Designing a small helical binder for Propionibacterium single-stranded DNA-binding protein

Target sequence: MDTNVSLSGYVGTAVEYTAAEGYSFATFRLATTPRIRRNGEWVDGETTWITVEASNRAADNAAASIHKGDPVIVVGRLQTKRWQGRDGEPRERLVLTALALGHDLARGTSQFTRTPRQSADRAASAAQEQPMTEPADADSSEGVHVA

Starting binder, 73 residues: GEDEIVEAAIKEFKKRFEKLVKEGDLDEEEIKKFAQEMAKELLKNGNMSKSQIFEFFRRAFDLREEYEEERKQ

The site on this single-stranded DNA-binding protein consists mostly of beta strands. There the target offers aromatic rings (Y23, F25, W83), acidic side chains (E16, E53) and basic ones (K81, R91, R93), with R86 in an adjoining loop. All structures and binding outcomes here are computed predictions, and none comes from an experiment.

Each design is compared with the parent sequence, meaning the best one so far. Residues belong to the binder unless identified as the target's.

1. Q: Would I53K+F54R make the binder better? A: Probably, yes, by a wide margin. The starting binder has no reliable placement, but helix 3 now settles on the strands. K53 lies against target Y23, while R54 meets target F25 and T97 and forms a salt bridge with target E53, despite the like charge of target R77 nearby. Arginine's long stem and charged tip plausibly suit this mixed patch, though neither substitution is tested alone. Both enter the parent sequence.

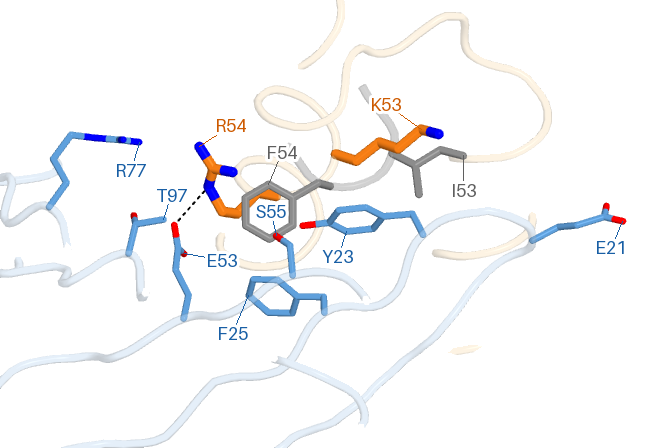
I53K+F54R near target Y23, F25, E53 and T97, with old side chains gray, new ones orange and target residues blue. Here and below, any dashes link polar atoms that lie close in one sampled model; the discussion ignores those that don't recur across predictions.

2. Q: Should K53N+D62L be considered a gain-of-binding variant? A: Yes, it is predicted to gain binding. N53 stays against target Y23, where L43 joins it. L62 gives up aspartate's salt bridge to target R93 but keeps contact with target W83, whose ring may prefer a nonpolar neighbor. Both substitutions are carried forward.

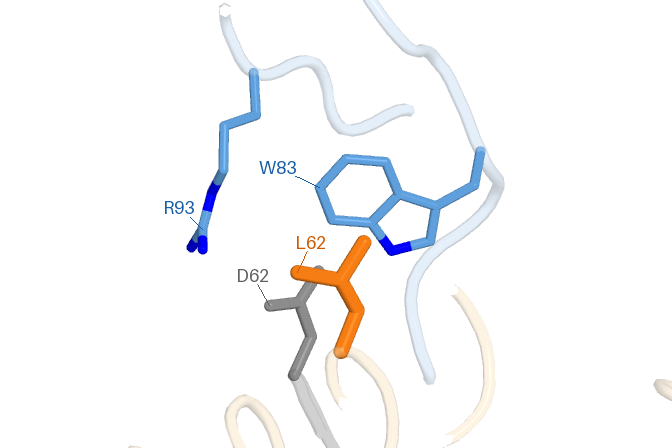
D62L beside target W83 and R93.

3. Q: What does R54V+E70D do to the strength of the complex? A: It greatly weakens the predicted complex, leaving no reliable placement. Valine probably cannot span target F25, E53 and T97 as R54 does, and aspartate may fall short of E70's salt bridge to target R86. The parent sequence stands.

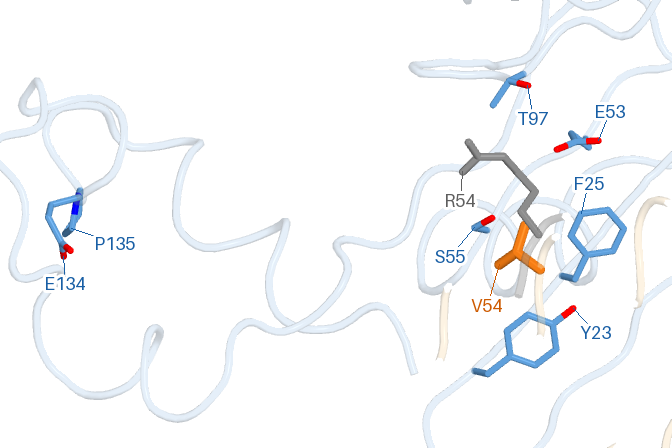
R54V with target Y23, F25, E53 and T97.

4. Q: Is F57Y+F61L better, worse or the same as the parent sequence for binding? A: Far worse, as modelled. Y57 gains a hydrogen bond to target T18 but leaves target Y23, and L61 only grazes the surface where F61 rests on target E16 and T27. L43 and R54 also lose contacts with target Y23. One hydrogen bond seems poor compensation for that packing.

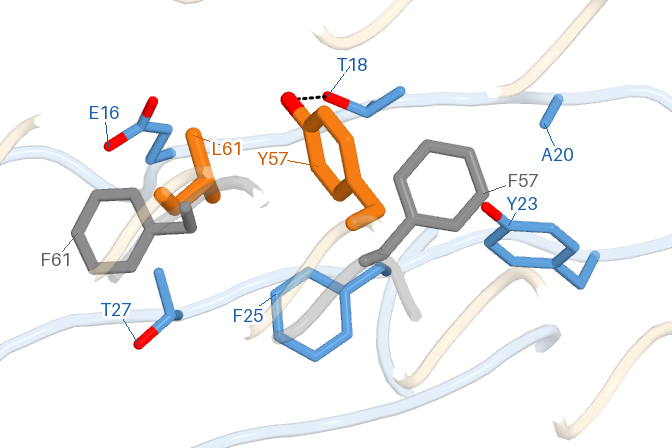
F57Y+F61L with target E16, T18, Y23, F25 and T27.

5. Q: Before I order E18G+K44Y, does it hurt binding? A: Yes, predicted binding suffers badly, and the binder's position becomes uncertain. Glycine removes E18's salt bridge to target R86 and may loosen helix 1. K44 only brushes target E21, so tyrosine's part is unclear.

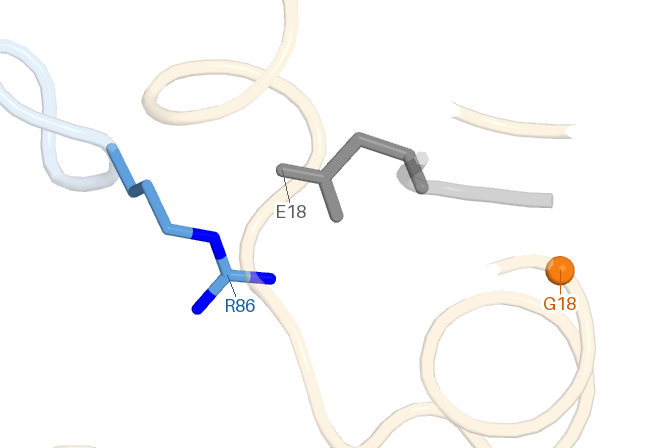
E18G near target R86, overlaid on the parent's pose.

6. Q: Would E18Y+R59W make the binder better? A: Probably not; it looks worse. Y18 trades a salt bridge with target R86 for packing. W59 keeps R59's contact with target W83 and adds target K81 and V146. However, the binder shifts, and R54 and R58 leave target F25, suggesting that the added bulk costs contacts elsewhere.

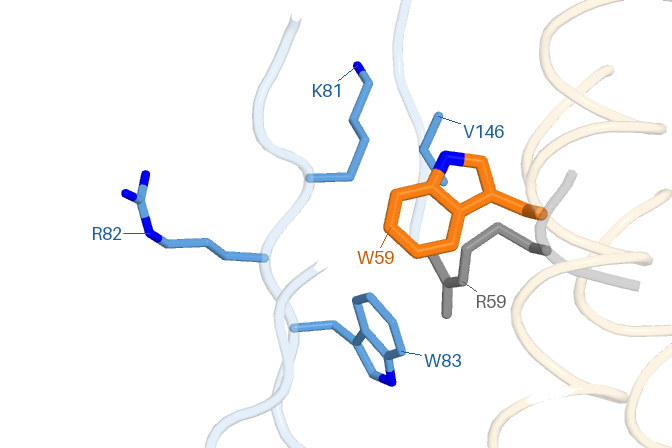
R59W with target K81, W83 and V146.

7. Q: Should K50R+R64K be considered a gain-of-binding variant? A: No, predicted binding falls sharply, with no dependable arrangement. In the parent sequence, K50 pairs with target D139 and R64 with target E16. Both substitutions preserve charge, so shape may matter, but the contacts do not explain so large a loss.

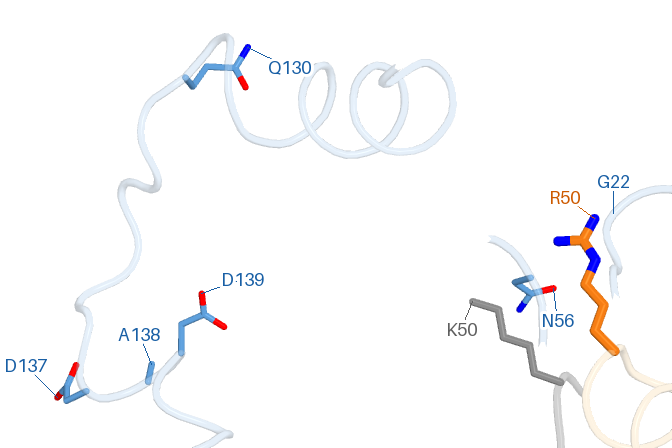
K50R with target G22, N56 and D139.

8. Q: What does V21I+L43K do to the strength of the complex? A: It is predicted to weaken it greatly. L43 nestles against target A20 and Y23, whereas K43 lies by target E21 and the binder shifts. Position 21 loses only a faint touch on target R86. Removing leucine from a nonpolar patch seems the likelier cause.

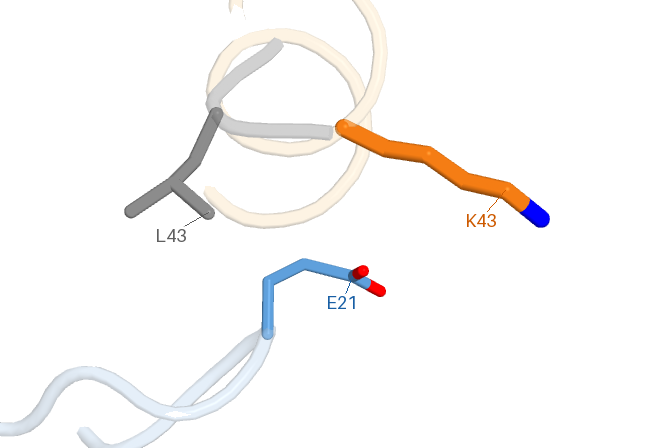
L43K near target E21, with the old binder overlaid on the new pose.

9. Q: Is R58L+R59K+E65D+Y67E better, worse or the same for binding? A: Far worse in the prediction, which finds no convincing fit. Leucine cannot reproduce R58's salt bridge to target E53. The other substitutions alter the partners of target W83, R93 and R86, respectively, so the blame cannot be divided.

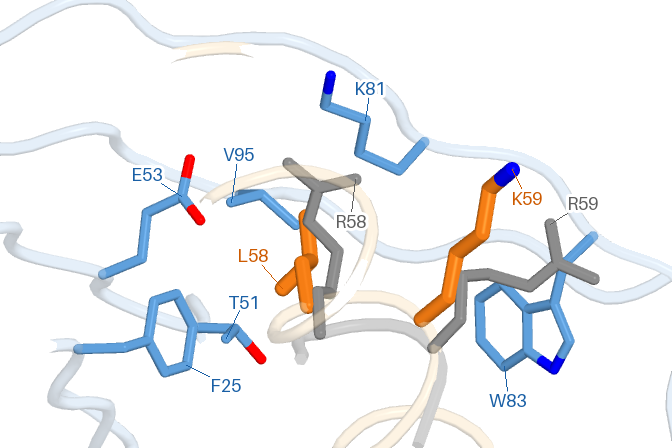
R58L+R59K with target F25, E53, K81 and W83.

10. Q: Before V21A+K32R+K50R+F61E goes on the order sheet, does it hurt binding? A: Yes, modelled binding suffers severely, with no settled placement. F61E swaps a ring lying against target E16 for a like charge, which probably repels. The salt bridges from K32 to target E16 and K50 to target D139 may also be disturbed, while V21 has little contact to lose.

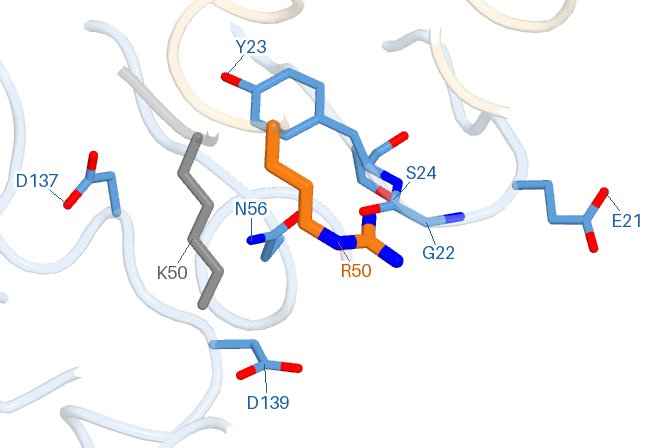
K50R near target N56 and D139, overlaid on the parent's pose.

11. Q: Would E18L+K44E+F57R+E65R make the binder better? A: Probably not; it looks far worse and cannot be placed reliably. F57R puts charge where a ring fits among target T18, Y23 and F25. E18L and E65R remove acidic partners of target R86 and R93, and K44E brings an acid near target E21. Any of these could contribute.

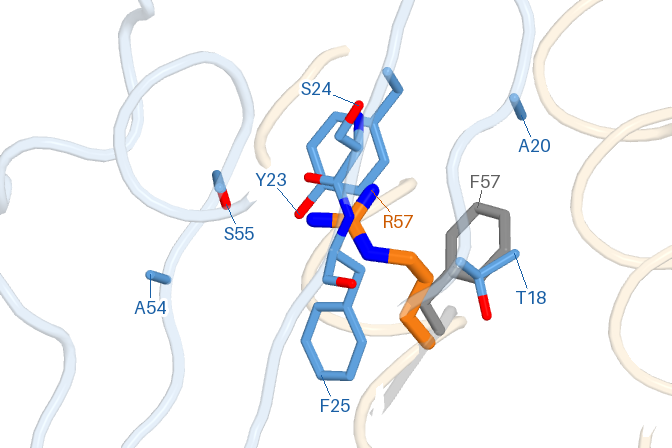
F57R near target T18, Y23 and F25, overlaid on the parent's pose.

12. Q: Should K50W+E70D be considered a gain-of-binding variant? A: No, a large loss is predicted, with no clear docking position. Bulky tryptophan replaces the lysine paired with target D139, and aspartate shortens the acid paired with target R86. E70D also appears in design 3, which casts suspicion on it without isolating it.

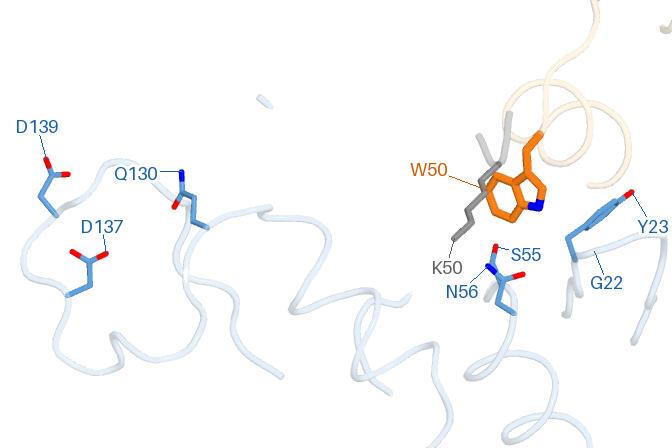
K50W with target G22, Y23, N56 and D139.

13. Q: What does K50Q+F61S+E66D+Y67I do to the strength of the complex? A: It weakens the modelled complex greatly. Q50 exchanges a salt bridge for hydrogen bonds to target G22 and N56, and I67 still meets target R86. D66 keeps its bridge to target R91 but moves from target G85 and R86 to W83, while S61 hardly reaches target E16 and T27. Losing the ring and the loop contacts may outweigh the new hydrogen bonds.

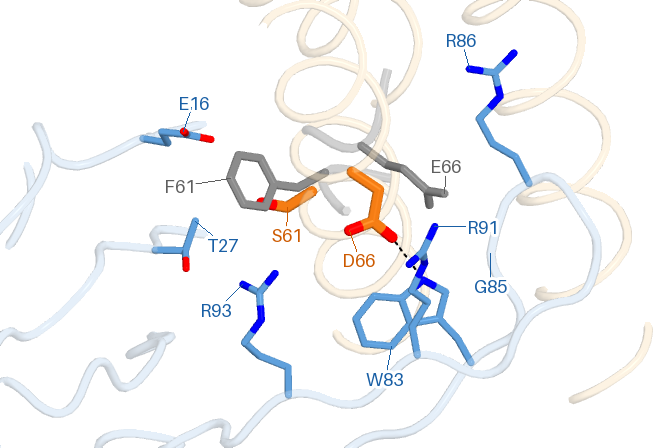
F61S+E66D with target E16, T27, W83, R86 and R91.

14. Q: Is Q36K+F61Y+L63V+R64T better, worse or the same for binding? A: Far worse by prediction, with no trustworthy placement. The substitutions endanger Q36's hydrogen bonds to target Y17 and T18, L63's packing against target R86, and R64's salt bridge to target E16. Position 61 keeps a ring, and its share of the result is unknown.

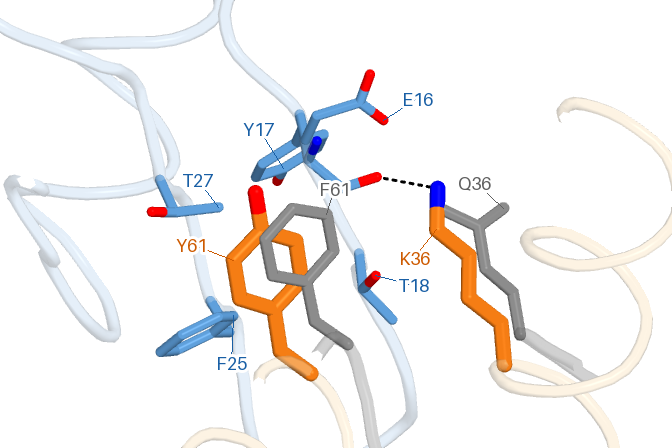
Q36K+F61Y with target E16, Y17, T18 and T27.

15. Q: Before I order Q36K+K40R+F57M+L62F, does it hurt binding? A: Yes, predicted binding drops steeply, and no definite fit emerges. Q36, K40 and F57 all touch target T18, so replacing them together may unseat that edge of the interface. The effect of L62F, beside target W83, cannot be separated.

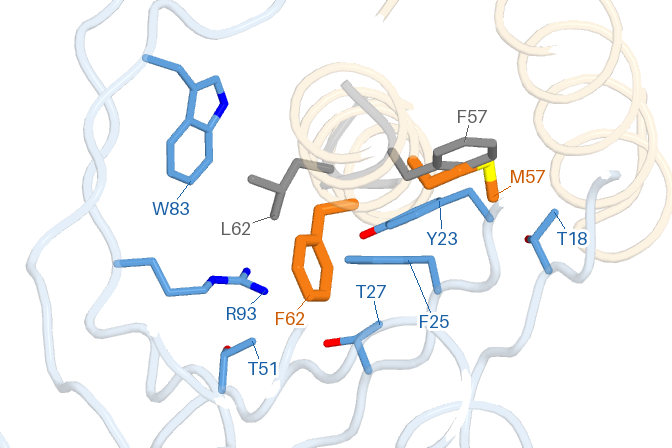
F57M+L62F near target T18, Y23, F25 and W83, overlaid on the parent's pose.

16. Q: Would I10Y+K50Q+F61Y+L62F make the binder better? A: Probably, yes. Where L62 meets only target W83, F62 also reaches target T51, R93 and V95. I10 has no steady contact, but Y10 hydrogen-bonds to the backbone of target Q84, and K14 now engages target G85 and R86. Y61 preserves the packing against target E16 and T27, while Q50 gives up the bridge to target D139. Fuller packing and a better hold on the loop plausibly explain the gain, though no substitution is isolated. All four enter the parent sequence.

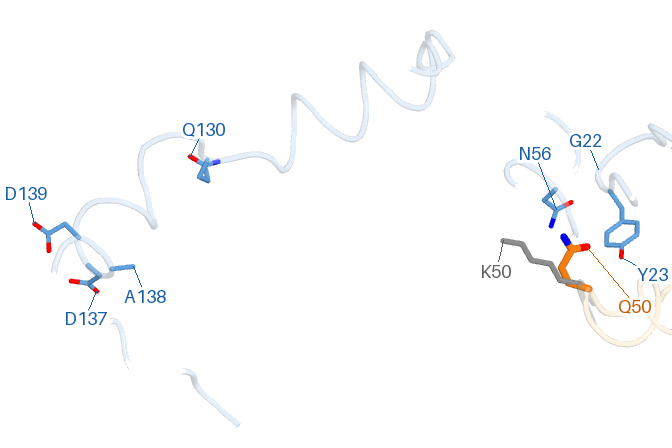
K50Q with target G22, Y23, N56 and D139.

17. Q: Should E65K+E70Q be considered a gain-of-binding variant? A: No, predicted binding is about neutral. Position 65 switches its salt bridge from target R93 to target E16, as K32 loses its own bridge to that acid. Q70 holds target R86 by a hydrogen bond instead of a salt bridge. These exchanges seem to balance, and the parent sequence stands.

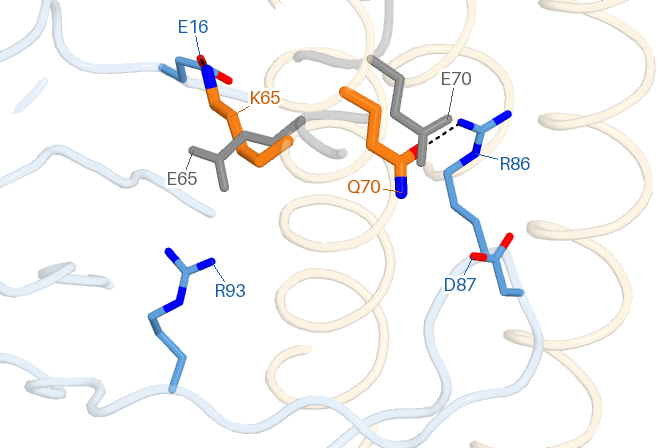
E65K+E70Q with target E16, R86 and R93.

18. Q: What does K40T+Q50I+E66Y+Y67E do to the strength of the complex? A: It is expected to weaken it greatly, leaving the placement unresolved. Tyrosine cannot replace E66's salt bridge to target R91, and Y67E removes a ring from target R86. Threonine may not reach target T18 and A20 as K40 does, while Q50 has only glancing contacts to lose.

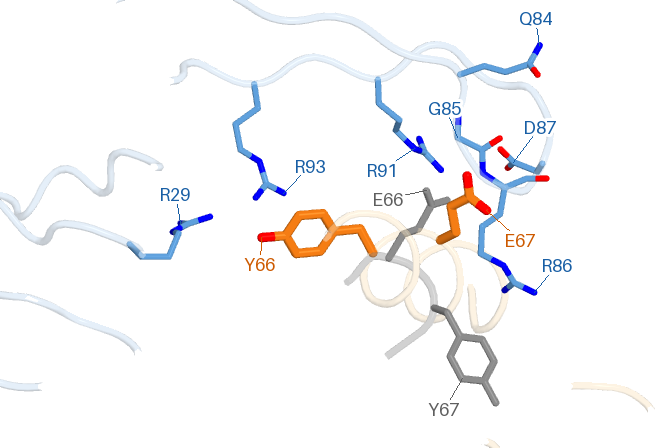
E66Y+Y67E near target R86, D87 and R91, overlaid on the parent's pose.

19. Q: Is L43F+N53H+L63E+Y67N better, worse or the same for binding? A: Far worse, as computed, with no reliable fit. L43 and N53 both touch target Y23, where larger rings may crowd. L63 and Y67 lie against target R86, which polar replacements probably cover less well.

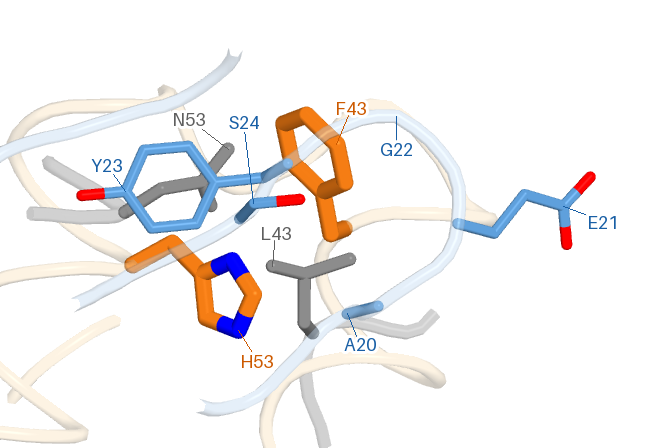
L43F+N53H near target A20 and Y23, overlaid on the parent's pose.

The best overall is design 16, which builds on designs 1 and 2 and is predicted to bind far better than the start. Relative to the starting binder, it carries I10Y+K50Q+I53N+F54R+F61Y+D62F.

Final sequence: GEDEIVEAAYKEFKKRFEKLVKEGDLDEEEIKKFAQEMAKELLKNGNMSQSQNREFFRRAYFLREEYEEERKQ

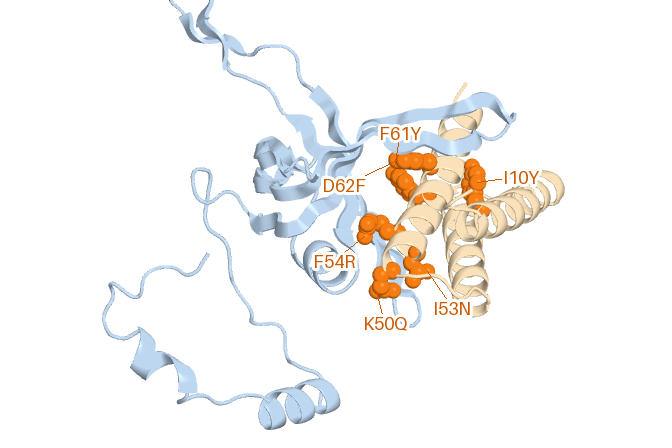
The whole final complex, with the target pale blue, the binder pale orange and side chains that differ from the start as orange spheres.

What does this target want from a binder? Because substitutions come in groups, the preferences at single positions are inferences. The predictions favor helix 3 lying across the strands, with long basic side chains at 54 and 58 pairing with target E53. They also favor aromatic rings along that helix: F57 against target Y23 and F25, phenylalanine or tyrosine at 61 over target T27, and F62 beside target W83 and V95.

Around this core, they favor L43 against target A20 and Y23, a hydrogen-bonding Q36, and basic K32 and R64 near target E16. The target's R86 loop is held by hydrogen bonds from Y10 and K14, the acids E18 and E66, and packing from L63 and Y67. The salt bridges at 50 and 70 appear dispensable, and 65 can change partners.

The predictions argue against removing the rings at 57 and 61, replacing the arginines at 54 and 58 with shorter nonpolar residues, putting charge at 43, or adding bulk that wins peripheral contacts while shifting the core.